The binder covered a largely helical surface of a DUF86 domain-containing protein from Bradyrhizobium, where a hydrophobic patch lay between basic residues on one side and acidic residues on the other. The binder was an 80-residue miniprotein that met this surface with two helices. All structures and binding effects described here were computed rather than measured.

Target sequence: MAPSKTPAIRLLHIIGEAEAINRALDGVLRMDFEDSWVLQRAVEHGLLIISEAAKSLPSDLKDNAPNVAWRKIETLGNFLRHEYRDVDPELIWSITQDYLPNFLAAVRLLAESLREVESV

Starting binder sequence: LRRRIRRVSRQIRRVERRVRRGNRRLERAIRAFFEAPASISPEEEEARAARFNEVQAQATPISRRLQRLEALRAALVALL

Backbone model:
């Protein structure tokens, strides 16, 4: 249902899923990730959940938070849903290491600022 | 029946090669998008997203054709 959740709740779901990916990869080496079909699928699924939540956010909210790379995570979700893709595990690993931490930090700041606006 | 199964199998192999090429194109497009510096213009960001969407639109029908061919082959094999 379109009005069932506030943007703040959706941001919390994004944060929670990104944190779950980080916990799943805690102490995991790149070689271990590249050899683990299970970890690859779990991380890809988590990224899909994040992508779907990001797509459902109001566009004016995203336009006011350009430091969050929304187009990247939304486009990644489209790529991951492609049924016959062979995804290089190195690409997924690099996204979790190079993109996801900054994305998570930016979304946390956005969620904090949204709570402050709503309380005013 | 077996002749038809062989013909469909050849079609599957041809389409599989096209699917693999499309997947490589998609991966290159997404890598270029993620590797783009934060300083690219909004116009260039939009162009990269549009390129990815175009490549995906070209790849999707080929993947759907492969699915249909695989289903046909499975149905023919079930009749043996």
């Amino acid at each position: 249902m379109a009005p069932s959740k506030t943007p703040a709740i959706r941001l919390l779901h994004i944060i929670g899923e990104a944190e779950a990916i980080n916990r799943a990869l805690d102490g995991v080496l790149r070689m271990d990730f590249e050899d683990s079909w299970v970890l690859q699928r779990a991380v890809e699924h988590g990224l899909l959940i994040i992508s779907e939540a990001a797509k459902s956010l109001p566009s004016d909210l995203k336009d006011n938070a350009p430091n969050v790379a929304w187009r990247k995570i939304e486009t990644l979700g489209n790529f991951l849903r492609h049924e016959y893709r062979d995804v290089d595990p190195e690409l997924i690993w690099s996204i979790t290491q190079d993109y996801l931490p900054n994305f998570l930090a930016a979304v946390r700041l956005l969620a904090e600022s949204l709570r402050e606006v709503e309380s005013v | 029946l077996r002749r038809r199964i062989r013909r469909v199998s050849r079609q599957i192999r041809r389409v599989e090669r096209r699917v693999r090429r499309g997947n490589r194109r998609l991966e290159r497009a997404i890598r270029a998008f993620f590797e783009a510096p934060a300083s690219i213009s909004p116009e260039e960001e939009e162009a990269r997203a549009a390129r990815f969407n175009e490549v995906q639109a070209q790849a999707t029908p080929i993947s759907r054709r492969l699915q249909r061919l695989e289903a046909l082959r499975a149905a023919l094999v079930a009749l043996l």

Initially, Leu26, Ile30, Phe33 and Phe34 on the binder's first helix and Phe52 on its second lay over the region around target Thr75 and Phe79. Salt bridges joined binder Arg31 to target Asp88 and Glu90, and binder Glu46 to target Arg71. Each variant was built from and compared with the working design, the best one up to that point, and only improvements were carried forward.

## Variant 1: positions 31 and 70

When arginine 31 to aspartate and glutamate 70 to phenylalanine were both present, the binder's predicted hold on the target loosened. Arg31 had paired with target Asp88 and Glu90 and rested against Leu91, whereas Glu70, on the second helix, had no stable contact. Neither new side chain could be placed reliably. Repulsion between Asp31 and the acidic pair was a plausible cause, although the mutations were not separated.

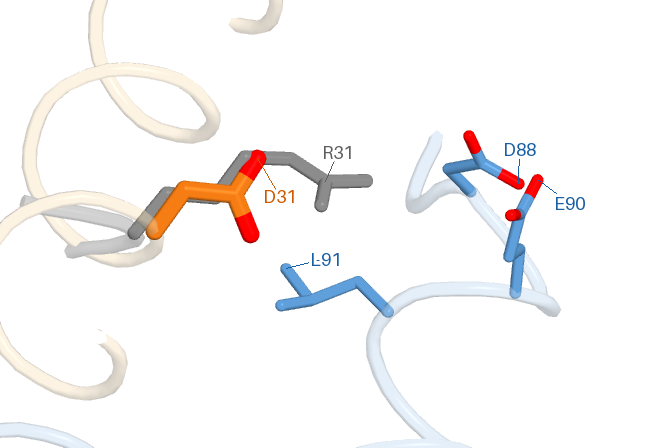
Arginine 31 to aspartate beside target Asp88, Glu90 and Leu91, with the old side chain gray, the new one orange and target residues blue. The close-ups each come from a single predicted structure, whose polar contacts are dashed; the text follows the consensus of the predictions, so the two can differ.

## Variant 2: position 33

The modelled interaction was essentially unaffected by phenylalanine 33 to tyrosine. Both rings lay against target Arg71, Lys72 and Thr75. Tyr33 added a backbone hydrogen bond with Lys72, and binder Ala49 came to rest on Arg71, but neither brought a clear benefit.

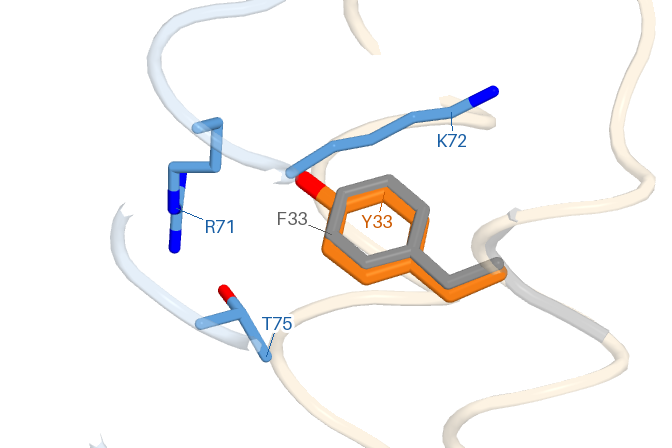
Phenylalanine 33 to tyrosine, with target Arg71, Lys72 and Thr75.

## Variant 3: position 46

When glutamate 46 to tyrosine was introduced, predicted binding was left essentially unchanged. The salt bridge to target Arg71 gave way to a glancing contact, while binder Glu27 gained packing against target Leu91. This suggested that the bridge contributed little or was readily compensated.

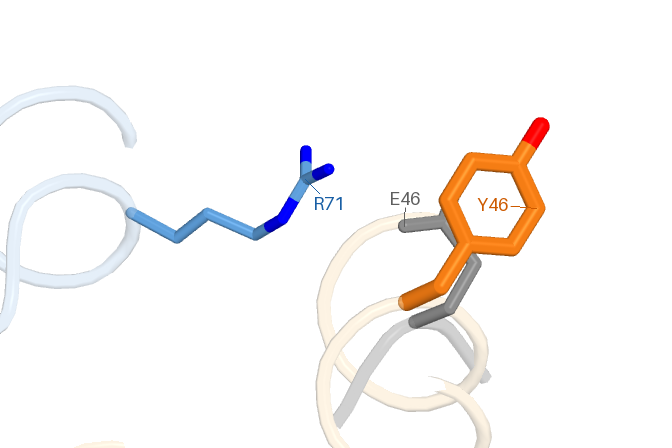
Glutamate 46 to tyrosine, with target Arg71.

## Variant 4: position 49

With alanine 49 to leucine, the binder was predicted to hold the target more firmly. The alanine, on the second helix, had only grazed target Arg71, whereas leucine reached Thr75. The longer side chain probably buried surface that a methyl group left open. Leu49 entered the working design.

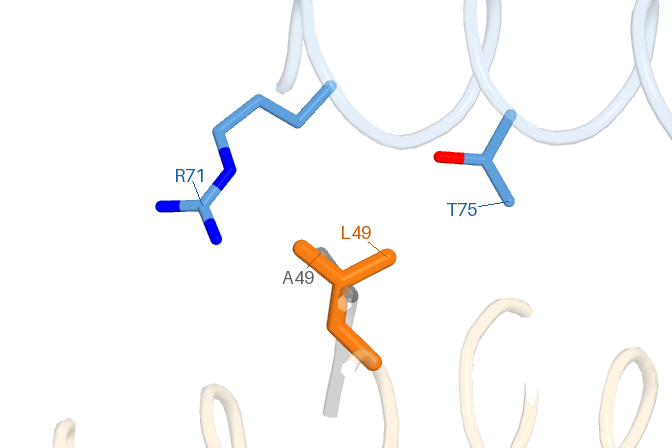
Alanine 49 to leucine, with target Arg71 and Thr75.

## Variant 5: position 34

Phenylalanine 34 to aspartate counted as a large loss for predicted binding. The ring had nestled among target Lys72, Leu76, Ile95 and Tyr99, and the residue had formed a backbone hydrogen bond with Lys72. The aspartate's placement was uncertain, but a short, charged side chain was presumably a poor match for this mostly nonpolar site.

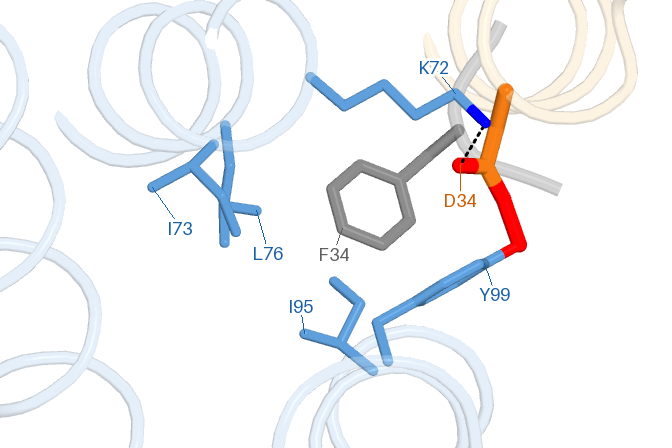
Phenylalanine 34 to aspartate, with target Lys72, Ile73, Leu76, Ile95 and Tyr99.

## Variant 6: positions 49 and 59

Leucine 49 to phenylalanine, together with alanine 59 to serine, left computed binding about as it was. Residue 49 shifted its packing from target Thr75 to Arg71, and residue 59, farther along the second helix, lost a faint contact with target His82. Among other changes, binder Glu16 gained a salt bridge to target Arg85, while binder Glu27 approached the like-charged target Glu83. Gains and losses may have cancelled, and Leu49 stayed.

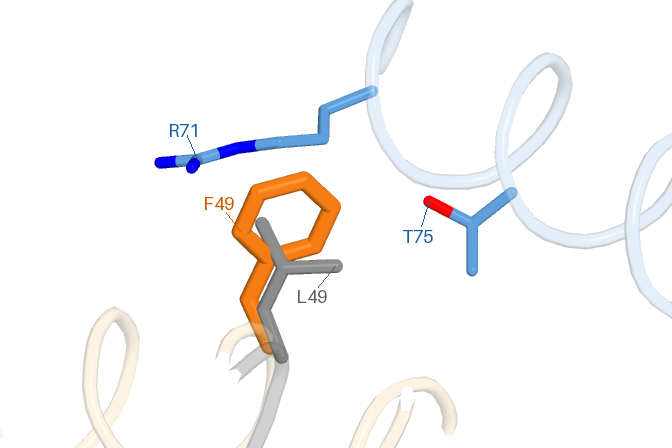
Leucine 49 to phenylalanine, with target Arg71 and Thr75.

## Variant 7: position 30

Once isoleucine 30 to alanine was present, the binder's modelled grip loosened. Isoleucine had touched target Thr75 and Phe79, but alanine reached only Phe79. Binder Phe34 also traded its packing against target Ile95 and Tyr99 for Thr75 and Phe79, as though moving toward the vacated space. Position 30 appeared to need bulk.

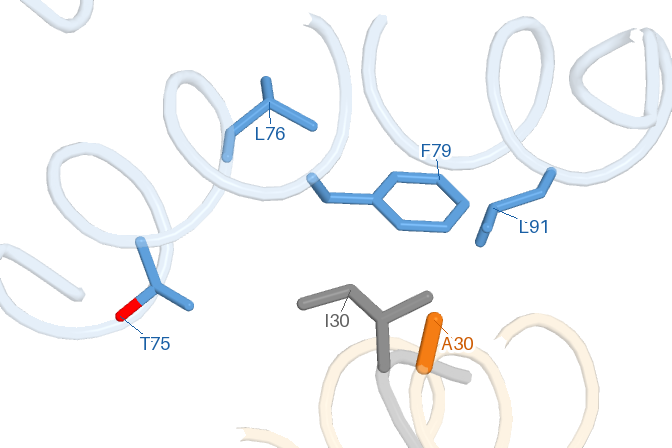
Isoleucine 30 to alanine, with target Thr75, Leu76, Phe79 and Leu91.

## Variant 8: positions 45 and 52

In the variant combining glutamate 45 to lysine with phenylalanine 52 to methionine, the predicted interaction suffered greatly. Glu45 had no persistent contact in the working design, while Phe52 had covered target Thr75 and Phe79. Neither replacement on the second helix had a well-defined position. Loss of the ring was a likely cause, but a positive charge near target Arg71 could also have contributed.

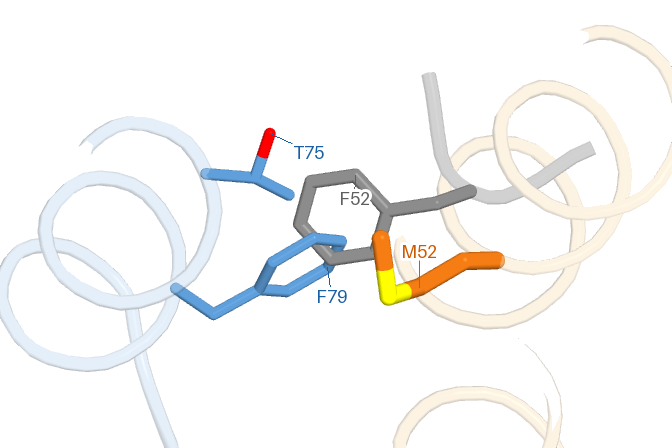
Phenylalanine 52 to methionine, with target Thr75 and Phe79.

## Variant 9: positions 35 and 59

When glutamate 35 to histidine and alanine 59 to isoleucine were introduced, computed binding hardly changed. On the first helix, Glu35 had skimmed target Leu91 and Ser94, and histidine formed a hydrogen bond to Ser94. Ile59 settled against target His82. These gains may have been offset by a lost backbone hydrogen bond between binder Ala36 and target Lys72.

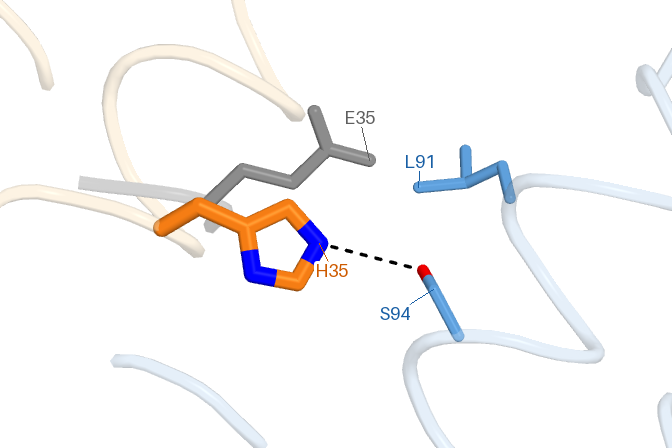
Glutamate 35 to histidine, with target Leu91 and Ser94.

## Variant 10: position 59

With alanine 59 to valine alone, the binder was expected to hold the target about as firmly. Valine made fuller contact with target His82, and binder Ala36 again lost its backbone hydrogen bond. As with isoleucine, extra packing here brought no net advantage.

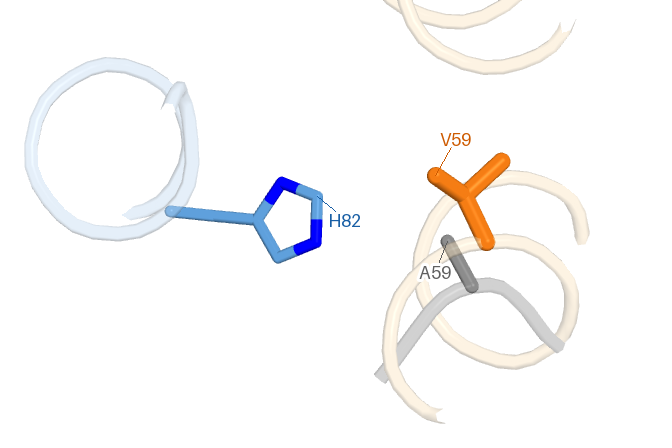
Alanine 59 to valine, with target His82.

## Variant 11: position 30

Isoleucine 30 to phenylalanine counted as a large gain for predicted binding. The ring kept the contacts with target Thr75 and Phe79 and extended to Leu76 and Leu91. Binder Phe34 lost contact with Leu76, and binder Arg31 lost its bridge to target Asp88. Better filling of the hydrophobic patch apparently outweighed both, consistent with the order of alanine, isoleucine and phenylalanine here. Phe30 joined Leu49 in the working design.

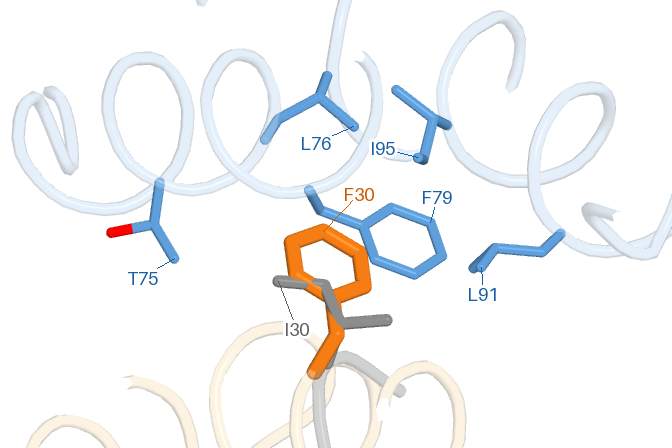
Isoleucine 30 to phenylalanine, with target Thr75, Leu76, Phe79, Leu91 and Ile95.

## Variant 12: positions 33 and 74

Phenylalanine 33 to tyrosine, paired with alanine 74 to aspartate, left modelled binding much as it was. Tyr33 stayed against target Lys72 and Thr75 but no longer met Arg71. Residue 74, late in the second helix, made no lasting contact in either form. The added hydroxyl again seemed to be tolerated.

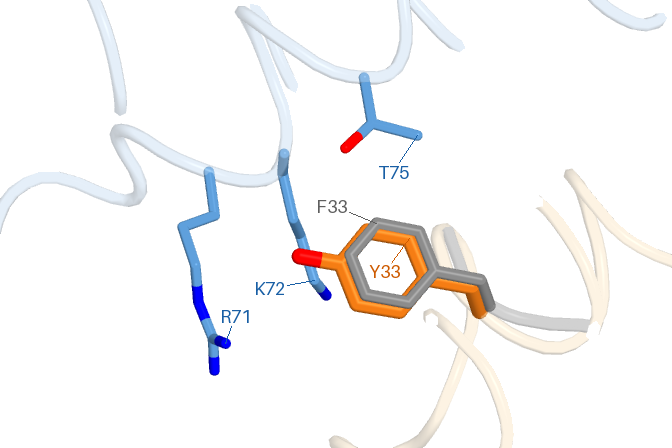
Phenylalanine 33 to tyrosine, with target Arg71, Lys72 and Thr75.

## Variant 13: positions 35 and 56

With glutamate 35 to phenylalanine and glutamine 56 to leucine both present, the binder's predicted hold tightened. Phe35 packed against target Leu91, which glutamate had only brushed. On the second helix, residue 56 exchanged a hydrogen bond to the backbone of target Asn78 for packing against His82. Binder Phe30 also reached target Ile95, and binder Arg31 regained target Asp88, although contacts with target Tyr84 were lost. Wider nonpolar coverage may have explained the gain, but neither mutation could be credited alone. Both were carried forward.

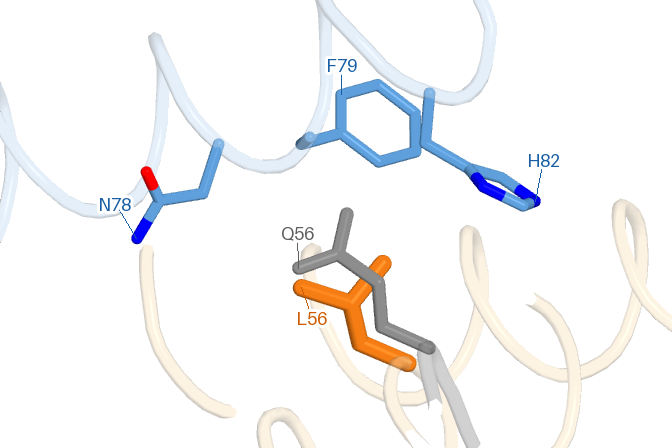
Glutamine 56 to leucine, with target Asn78, Phe79 and His82.

## Variant 14: position 26

In the leucine 26 to tryptophan variant, the computed interaction suffered severely. Both side chains lay against target Phe79 and His82, and binder Phe35 even gained contact with target Ile95, so the contacts did not explain the result. The larger indole may have fitted only with strain.

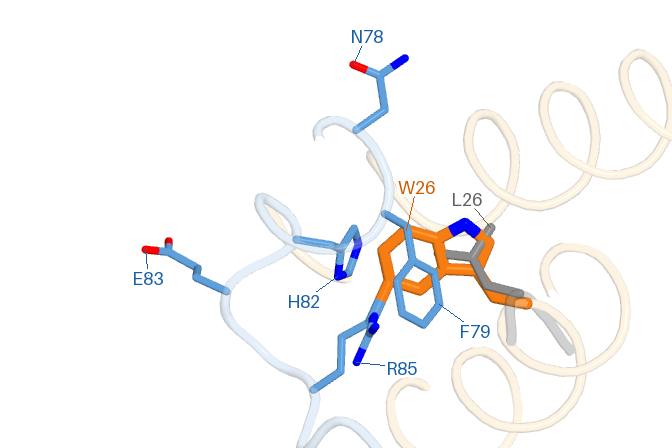
Leucine 26 to tryptophan, with target Asn78, Phe79, His82, Glu83 and Arg85.

## Variant 15: position 63

When serine 63 to threonine was introduced into the second helix, predicted binding stayed essentially the same. Serine had scarcely reached target His82, whereas threonine both packed against it and formed a hydrogen bond. That bond may merely have replaced one to water.

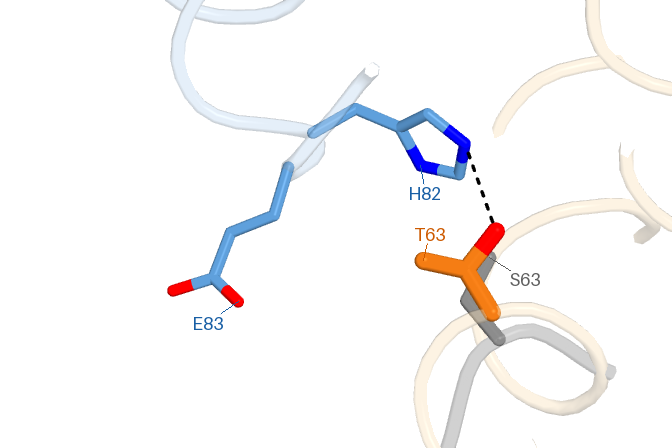
Serine 63 to threonine, with target His82 and Glu83.

## Variant 16: position 34

With phenylalanine 34 to aspartate, now alongside Phe30, Phe35 and Leu56, the binder was predicted to hold the target far less firmly. Aspartate kept the backbone hydrogen bond and packing with target Lys72 but lost Ile95 and Tyr99, and binder Leu49 parted from target Thr75. The neighbouring rings apparently could not substitute for Phe34.

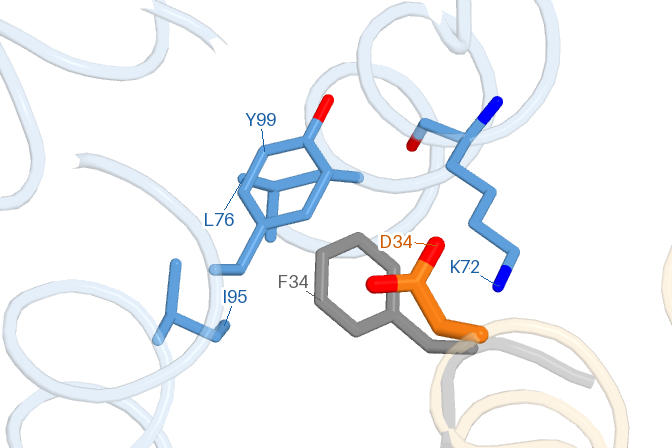
Phenylalanine 34 to aspartate, with target Lys72, Leu76, Ile95 and Tyr99.

## Final design and target preferences

The best design was variant 13, which carried isoleucine 30 to phenylalanine, glutamate 35 to phenylalanine, alanine 49 to leucine and glutamine 56 to leucine. Its interface was modelled with confidence, and its predicted binding was far better than that of the starting binder.

Final binder sequence: LRRRIRRVSRQIRRVERRVRRGNRRLERAFRAFFFAPASISPEEEEARLARFNEVLAQATPISRRLQRLEALRAALVALL

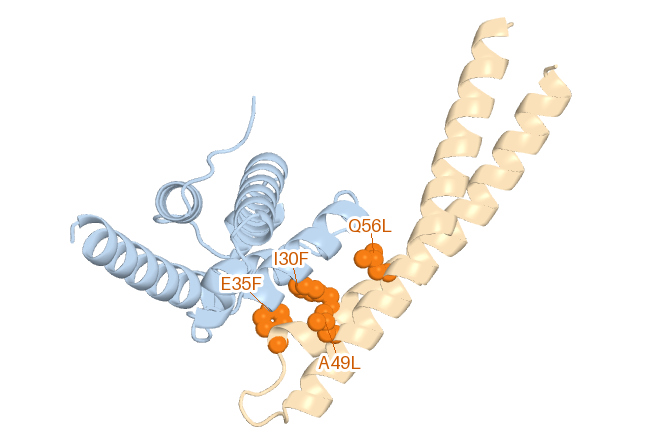
The final complex, with the target pale blue, the binder pale orange and side chains that differ from the start as orange spheres.

The predictions favored an aromatic core on the binder's first helix, with Phe30 spanning target Thr75, Leu76, Phe79, Leu91 and Ile95, and Phe34 meeting target Lys72, Ile95 and Tyr99. Around it, they favored leucine over tryptophan at binder position 26, a hydrophobic residue larger than alanine at 49, and Phe35 with Leu56 as a pair. They also supported keeping binder Arg31 opposite the target's acidic pair and Phe52 over target Thr75 and Phe79, although each was changed only in a double mutant. Phenylalanine or tyrosine served at position 33, and the changes at 46, 59 and 63 made little difference. The changes to avoid, by these predictions, were shrinking residue 30, placing tryptophan at 26, putting aspartate in the nonpolar site at 34 and, probably, reversing the charge at 31.